Q: What are the target and the starting binder?

A: The target is a DUF4258 domain-containing protein from the Parcubacteria group: MQFKFPKNDAKYYWTNHVGRKMMFYGLSADRIKRVMRSPTRSEKGVAEGTIAVMQPVRLTSFAQGKPAWKEEIWVMYQAPSKRGKGRKIIITAWRYPGISPVRDEIPIPADILEELKREGIINNLG

The starting design is a helical minibinder of 85 residues: NEAERYLLRAYGNDPELDEIIARSPAEARRIYEEARSTFEEALRLARQGDPGNDQEIFELILRIDDLYDELEALLEEIEAAEEQQ

The predicted pose of the binder on its target:
């Protein structure tokens, strides 16, 4: 299976962690970018300065303006600081089965959270 | 209304994608144009405010998503072909 690690550019920096998740979950760079461009939900990430966004993989129904789905794609990235250049740092991504509840915490898998801590990514972000 | 709000949020302006498509081959541009046209039709129906349109709007949404999937697959194919040159 040919996975191509996305190239960093002026708009996006792709961490090694997200690259591994893209391979594991079967997520392309273009799909991740689409989630970030047109999110259905946007929440605070797990570290200061981070944003977590979501799109359904595909709707299963749409009634009275209320969409439903059975799987979500989540992306967490660091927004530029006040002194930043507008480059998003793409920290991680995952798939969530079902419709995640709307609450204070995003549905980040515990293993991803542990990996980010162990690799120093979250600690370096705040 | 809720339908219009969803469509604008999900498929509204996308300047980054516009820029990418402007530099892409005609086939990619055609797929993108079809997606935008499908979005405009869904939006037209949503603006009527008639719940009887929900099934038709849903089918258009699925088509928009299919077109975006097709577009992204084509863009990936183009990138792969450029690497082999």
């Amino acid at each position: 299976m040919q996975f191509k690690f996305p190239k960093n550019d002026a708009k996006y920096y792709w961490t090694n962690h997200v690259g591994r998740k893209m391979m594991f979950y079967g997520l392309s760079a273009d799909r991740i970018k689409r989630v970030m461009r047109s999110p259905t939900r946007s929440e605070k990430g797990v570290a200061e300065g981070t944003i977590a966004v979501m799109q359904p993989v595909r709707l299963t129904s749409f009634a009275q303006g209320k969409p439903a789905w059975k799987e979500e794609i989540w992306v967490m990235y660091q927004a530029p600081s006040k002194r930043g250049k507008g480059r998003k740092i793409i920290i991680t991504a995952w798939r969530y089965p079902g419709i995640s509840p709307v609450r204070d915490e995003i549905p980040i898998p515990a293993d991803i959270l542990e990996e980010l801590k162990r690799e120093g990514i979250i600690n370096n972000l705040g | 209304n809720e339908a219009e709000r969803y469509l604008l949020r999900a498929y509204g302006n996308d300047p980054e994608l516009d820029e990418i498509i402007a530099r892409s081959p005609a086939e990619a541009r055609r797929i993108y144009e079809e997606a935008r046209s499908t979005f405009e039709e869904a939006l037209r129906l949503a603006r009527q405010g008639d719940p009887g349109n929900d099934q038709e709007i849903f089918e258009l949404i699925l088509r928009i998503d299919d077109l975006y999937d097709e577009l992204e697959a084509l863009l990936e194919e183009i990138e792969a072909a450029e690497e082999q040159q």

Q: What does the site look like?

A: One part is rich in positive charge, with the target's helical R34 and R37 and its loop residues K11 and R58. The other is a largely hydrophobic patch around the target's L59, F62 and P67. All structures and binding effects here come from computational prediction, not laboratory testing.

Q: The first round is D66Q/E72W. The binder's D66 forms a salt bridge with target R58, while its E72 bridges to R34 and rests against D30. What happens?

A: The pair is predicted to destabilize the complex severely, and no reliable binding arrangement emerges. Losing acids that face arginines is a plausible cause, as is tryptophan's bulk.

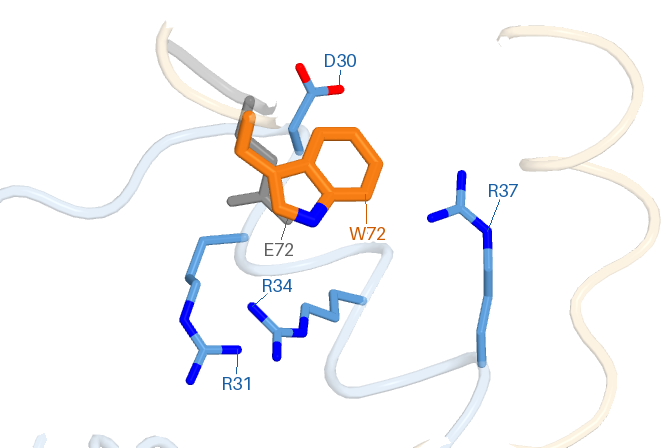
Binder mutation E72W near target D30, R31, R34 and R37, with the old side chain gray, the new one orange and target residues blue. Each close-up shows one of several predicted models, with close polar atoms joined by dashes; the discussion ignores those that don't recur across predictions.

Q: What about L17D/D66Q? The binder's L17 only grazes target R37, and D66 pairs with R58.

A: This variant is predicted to bind more weakly. D17 gains a salt bridge with R37, but Q66 has no lasting target contact. The new ion pair may not make up for the lost one.

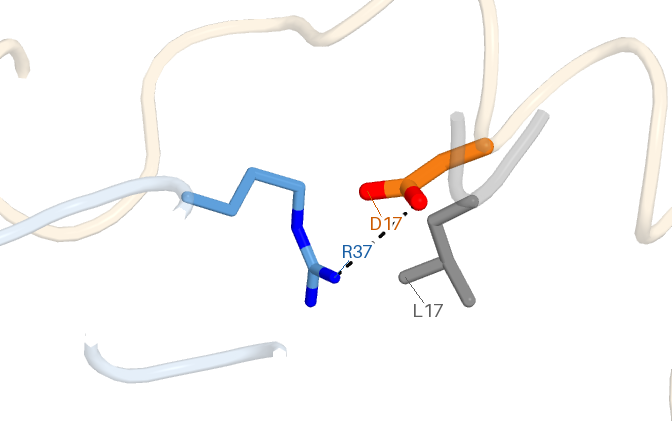
L17D beside target R37.

Q: In helix 4, the binder's L62 lies against target R58. Does L62M matter?

A: Predicted binding is essentially unchanged. Methionine only brushes R58, so leucine's contact there probably contributes little.

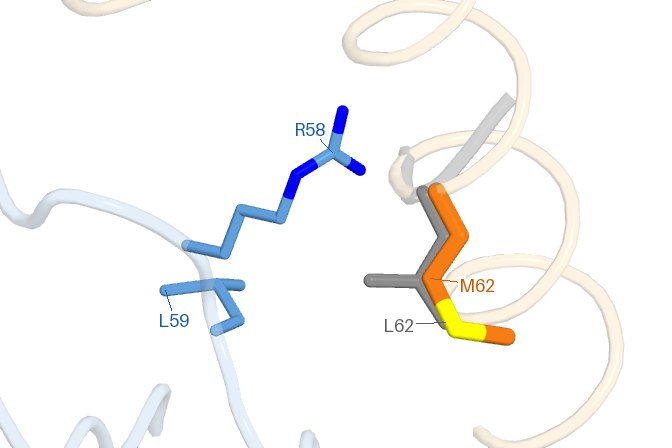
L62M with target R58 and L59.

Q: The binder's E16 hydrogen-bonds to target Y12 and sits against Y12 and R37. How does E16V fare?

A: It is predicted to diminish binding. Valine keeps contact with R37 but loses Y12, likely because it is shorter and has no hydrogen-bonding group.

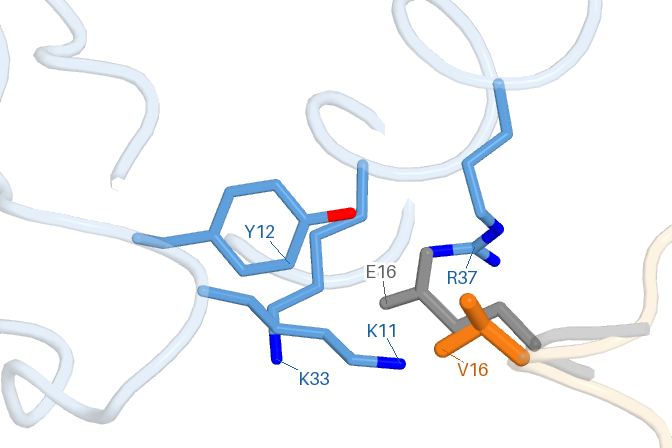
E16V among target K11, Y12, K33 and R37.

Q: And Y68F, where the binder's tyrosine leans on target R34?

A: The predicted effect is neutral. Phenylalanine leans on R34 too, suggesting that the hydroxyl is dispensable. The starting design remains the incumbent.

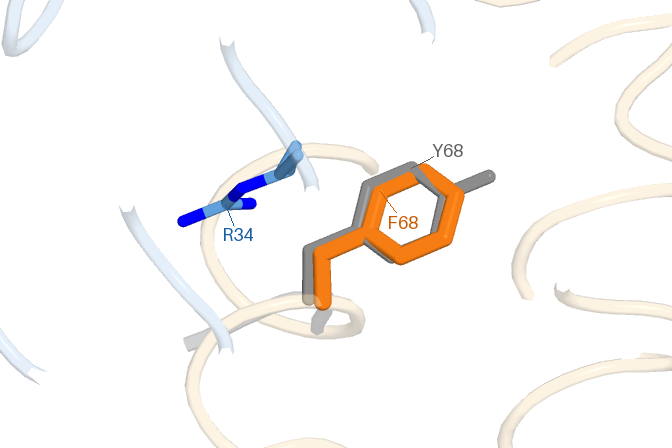
Y68F next to target R34.

Q: E16D/D66E keeps both charges. The binder's E16 contacts target Y12 and R37, and D66 bridges to R58. What is the result?

A: The predicted effect is strongly negative. D16 loses both partners and merely skims K11, while E66 finds no stable contact. Side-chain length seems to matter as well as charge, though the mutations share this result.

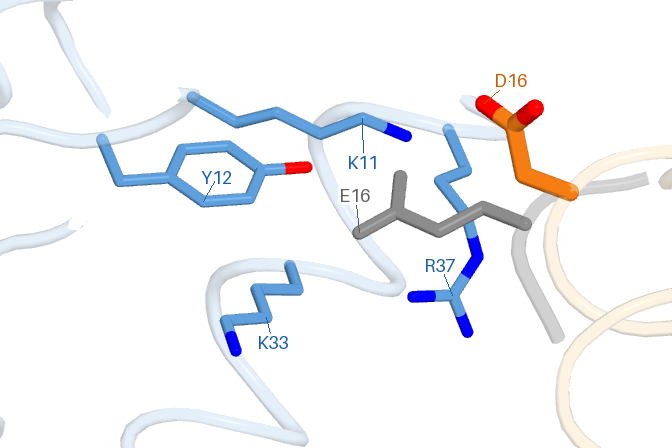
E16D with target K11, Y12, K33 and R37.

Q: I61F/D66A alters the binder's I61, nestled against target L59 and F62, and its D66, paired with R58. How does that go?

A: It is predicted to bind far more weakly. F61 retains the same neighbors, but A66 loses R58, as does the binder's D69. Leaving that arginine without these acids may be the problem, although crowding by F61 cannot be excluded.

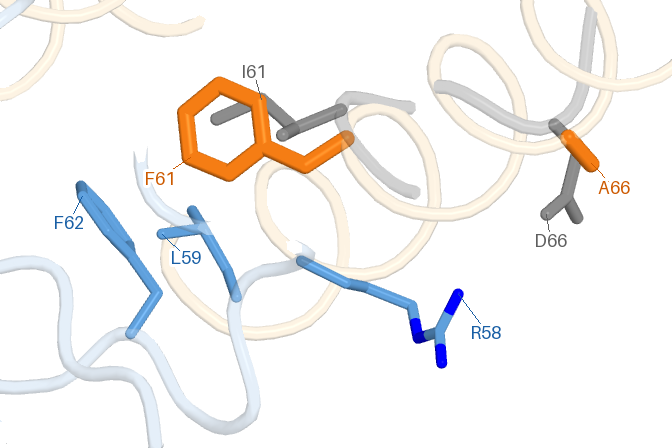
I61F/D66A near target R58, L59 and F62.

Q: D14N/E72Q turns acids into amides. The binder's D14 bridges to target R37, and E72 bridges to R34 beside D30. What follows?

A: The pair is predicted to diminish binding sharply. N14 hardly reaches R37 and S38, and Q72 is just as marginal at D30 and R34. Amides preserve the approximate shape, so the missing charges are a likely explanation.

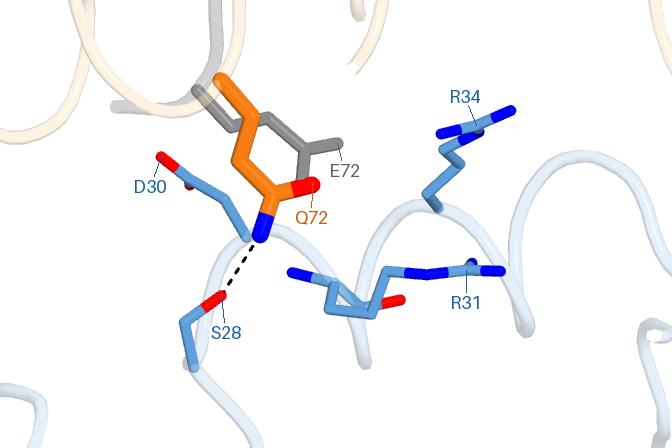
E72Q with target S28, D30, R31 and R34.

Q: What of R9Q/L62N? The binder's R9 lightly contacts target S38, P39 and T40, and L62 rests on R58.

A: This is predicted to stabilize the complex, and it becomes the incumbent. Q9 hydrogen-bonds to the backbone of P39 and T40, N62 just brushes R58 and L59, and the binder's E83 gains a salt bridge with K7. The new bonds may help, as may removing a positive charge near a basic surface, but neither mutation is tested alone.

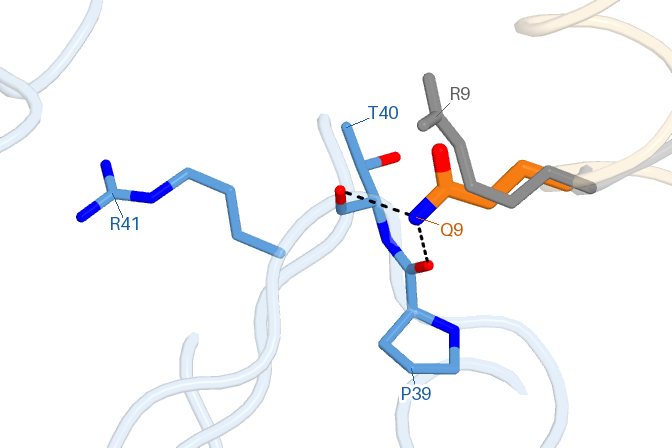
R9Q beside target P39, T40 and R41.

Q: In this incumbent, the binder's E16 bridges to target K11 as well as contacting Y12 and R37. What does E16L do?

A: It is predicted to destabilize the complex. Leucine makes only glancing contact with K11 and Y12. Taken with valine and aspartate, this suggests that the position needs both glutamate's reach and its polar tip.

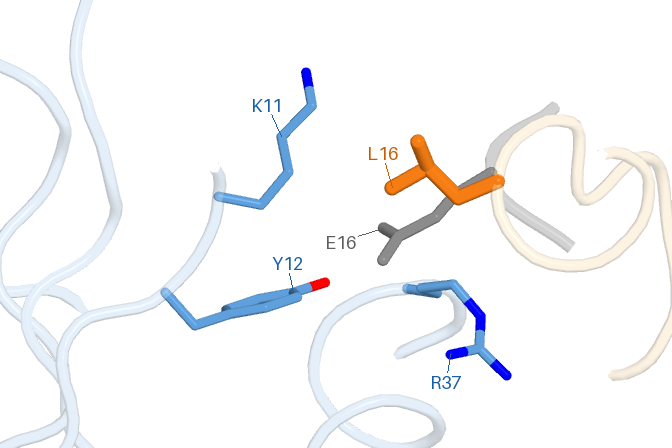
E16L among target K11, Y12 and R37.

Q: The binder's F58 lies along target L59, T60, S61 and F62. How about F58Y?

A: It is predicted to bind about as well as the incumbent. Tyrosine keeps those contacts and adds hydrogen bonds to the backbone of L59 and T60. Perhaps they only repay the cost of taking the hydroxyl out of water. F58 stays.

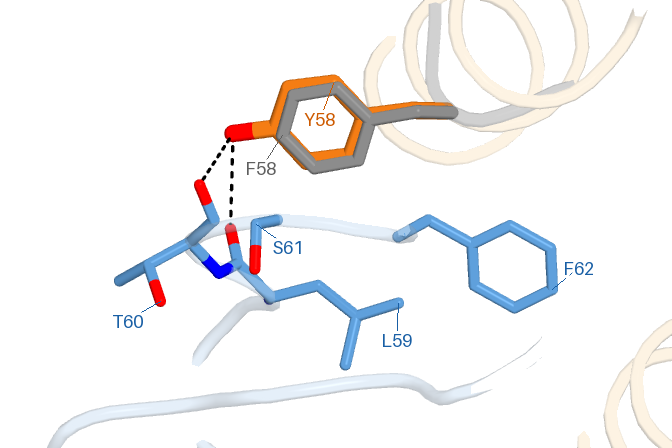
F58Y along target L59, T60, S61 and F62.

Q: What happens with D14M, at the binder loop position that pairs with target R37?

A: The predicted effect is negative. Methionine scarcely meets R37, and the nearby E16 loses Y12 and R37. The binder's N13 and P15 pick up contacts with R37, but these apparently cannot replace the salt bridge.

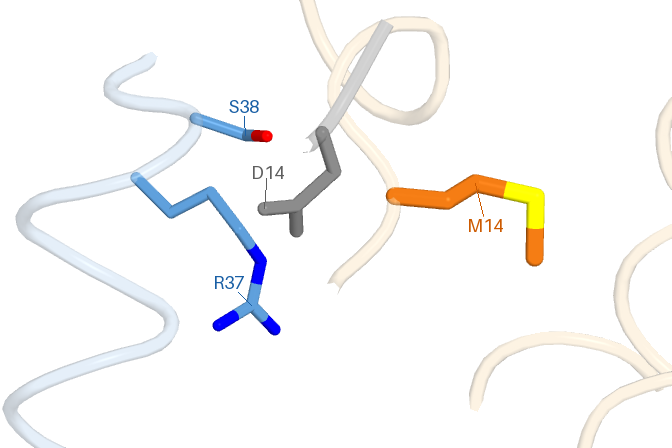
D14M near target R37 and S38.

Q: Y6S/Y68F changes the binder's Y6, set against target L59, F62 and P67, and its Y68, on R34. What is the outcome?

A: The variant is predicted to bind much more weakly. S6 touches F62 and hydrogen-bonds to the G65 backbone but loses L59 and P67, while F68 stays on R34. Since Y68F alone is neutral in the starting design, losing the ring at position 6 is the probable cause.

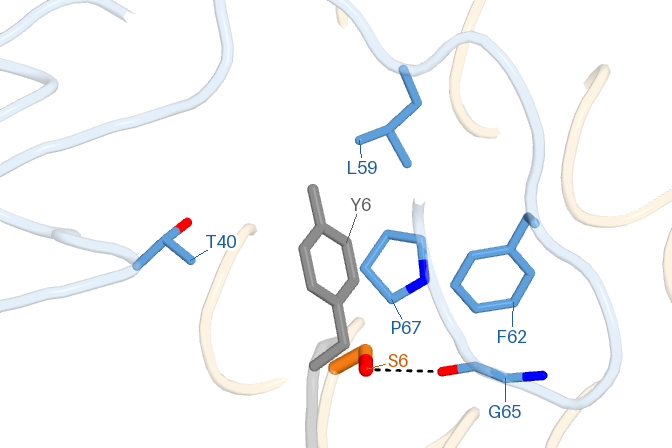
Y6S with target T40, L59, F62, G65 and P67.

Q: And D54N/E72R? The binder's D54 touches target A63 and hydrogen-bonds to the Q64 backbone, while E72 contacts D30 and bridges to R34.

A: Together they are predicted to diminish binding. N54 loses the hydrogen bond. R72 touches D30 but brings its positive charge close to R31, and the R34 salt bridges from binder positions 69 and 72 disappear. Either mutation could be responsible.

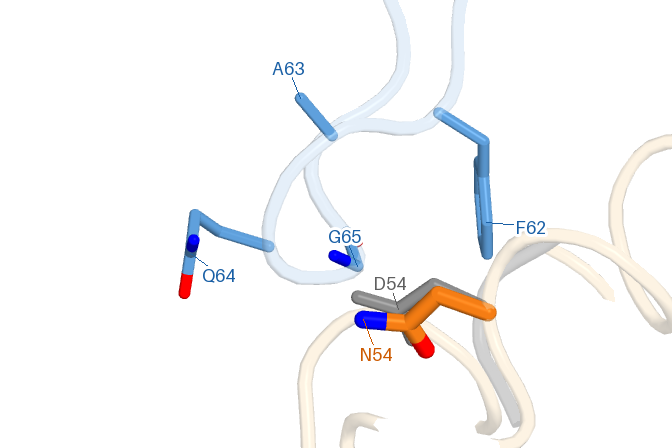
D54N beside target F62, A63, Q64 and G65.

Q: E2F/A10F puts rings into helix 1, where the binder's E2 contacts target G65 and A10 just reaches S38. How does it do?

A: It is predicted to destabilize the complex greatly. No dependable pose is found, so contacts offer no explanation. There may be too little room for one or both rings.

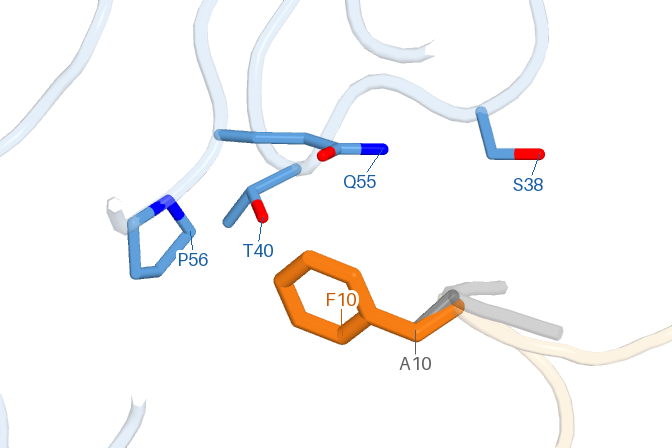
A10F near target S38, T40, Q55 and P56.

Q: The binder's A3 sits against target F62. What does A3G bring?

A: It is predicted to boost binding and becomes the incumbent, retaining R9Q/L62N. G3 forms a backbone-to-backbone hydrogen bond with target G65, and the binder's E2 moves onto P67, although Y6 leaves F62 and Q9 loses its bond to P39. Removing the methyl group may let the backbones approach more closely.

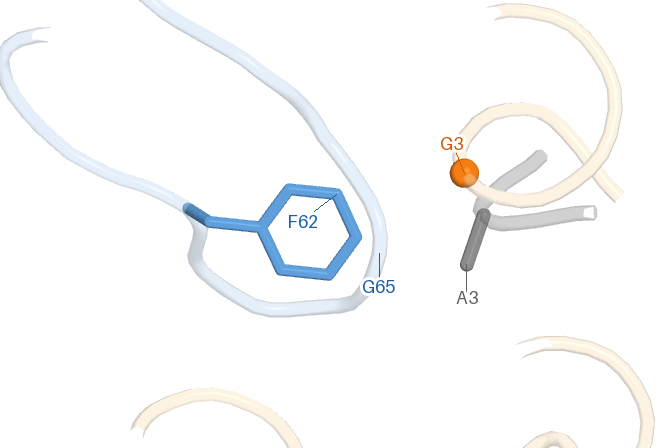
A3G with target F62 and G65.

Q: What about Y6F/F39Y? The binder's Y6 now rests on target L59 and P67, and F39 has no consistent target contact.

A: Predicted binding holds level, so the incumbent stays. F6 keeps L59 and P67 and adds T40 and P56, while Y39 remains off the interface. Position 6 appears to need the ring rather than the hydroxyl.

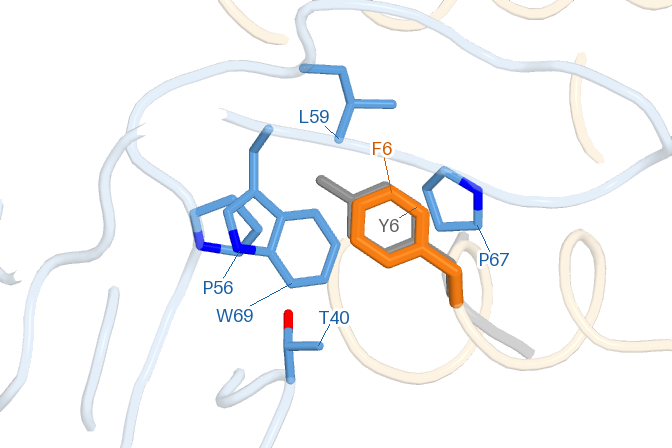
Y6F among target T40, P56, L59, P67 and W69.

Q: D14E/E72M changes the binder's D14, paired with target R37, and its E72, which touches D30 and pairs with R34. What results?

A: The predicted effect is large and negative. E14 keeps the R37 salt bridge and hydrogen-bonds to S38, whereas M72 keeps only D30. That points toward the lost R34 bridge, though the longer E14 could contribute.

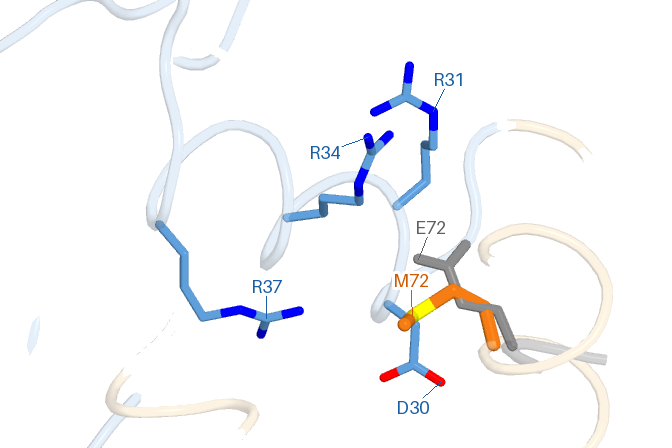
E72M with target D30, R31, R34 and R37.

Q: How does I61V/D65N fare? The binder's I61 contacts target L59 and F62, and D65 is at the fringe of R58.

A: It is predicted to bind more weakly. V61 loses F62, N65 settles against R58, and the binder's E16 and D69 lose their bonds to Y12 and R34, respectively. Reduced hydrophobic contact and the loss of a charge near R58 are both plausible reasons.

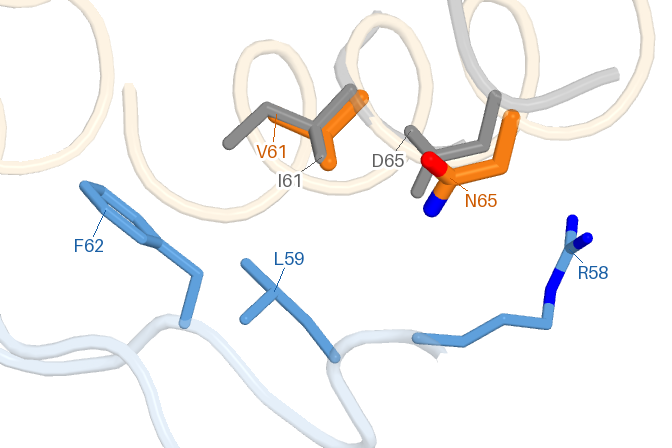
I61V/D65N near target R58, L59 and F62.

Q: Which design is best overall?

A: The one carrying A3G/R9Q/L62N. It is predicted to bind more tightly than the start, with a confidently modelled interface, and its sequence is: NEGERYLLQAYGNDPELDEIIARSPAEARRIYEEARSTFEEALRLARQGDPGNDQEIFELINRIDDLYDELEALLEEIEAAEEQQ

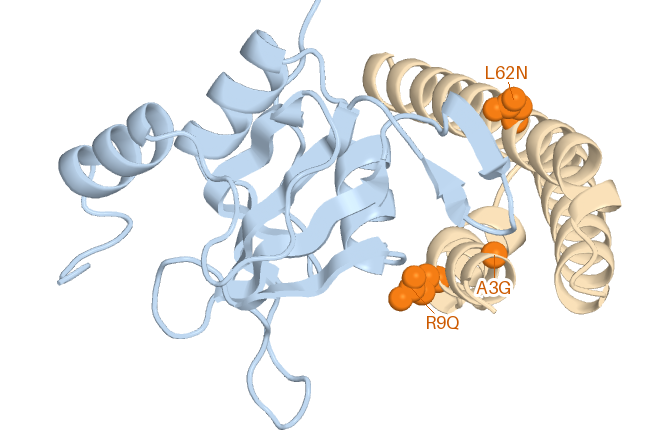
The final complex, with the target pale blue, the binder pale orange and side chains that differ from the start shown as orange spheres.

Q: What does this target want from a binder?

A: The predictions favor acids of the right length facing its basic residues: binder D14 at R37, E16 by Y12 and R37, D66 at R58, and E72 at R34, with D69 pairing with both R34 and R58. Single mutations support D14 and E16, while the case for D66 and E72 rests on paired changes.

At the target's L59, F62 and P67 patch, they favor aromatic rings at binder positions 6 and 58, with isoleucine retained at 61. Phenylalanine or tyrosine serves at 6, 58 and 68. Glycine is preferred to alanine at 3, next to target G65, and Q9 with N62 is favored as a pair.

The predictions argue against neutralizing or resizing the key acids, shrinking residue 6 to serine, or putting bulky rings at both 2 and 10. Placing positive charge near target R31 also looks risky. An extra hydrogen bond or salt bridge does not by itself ensure better predicted binding.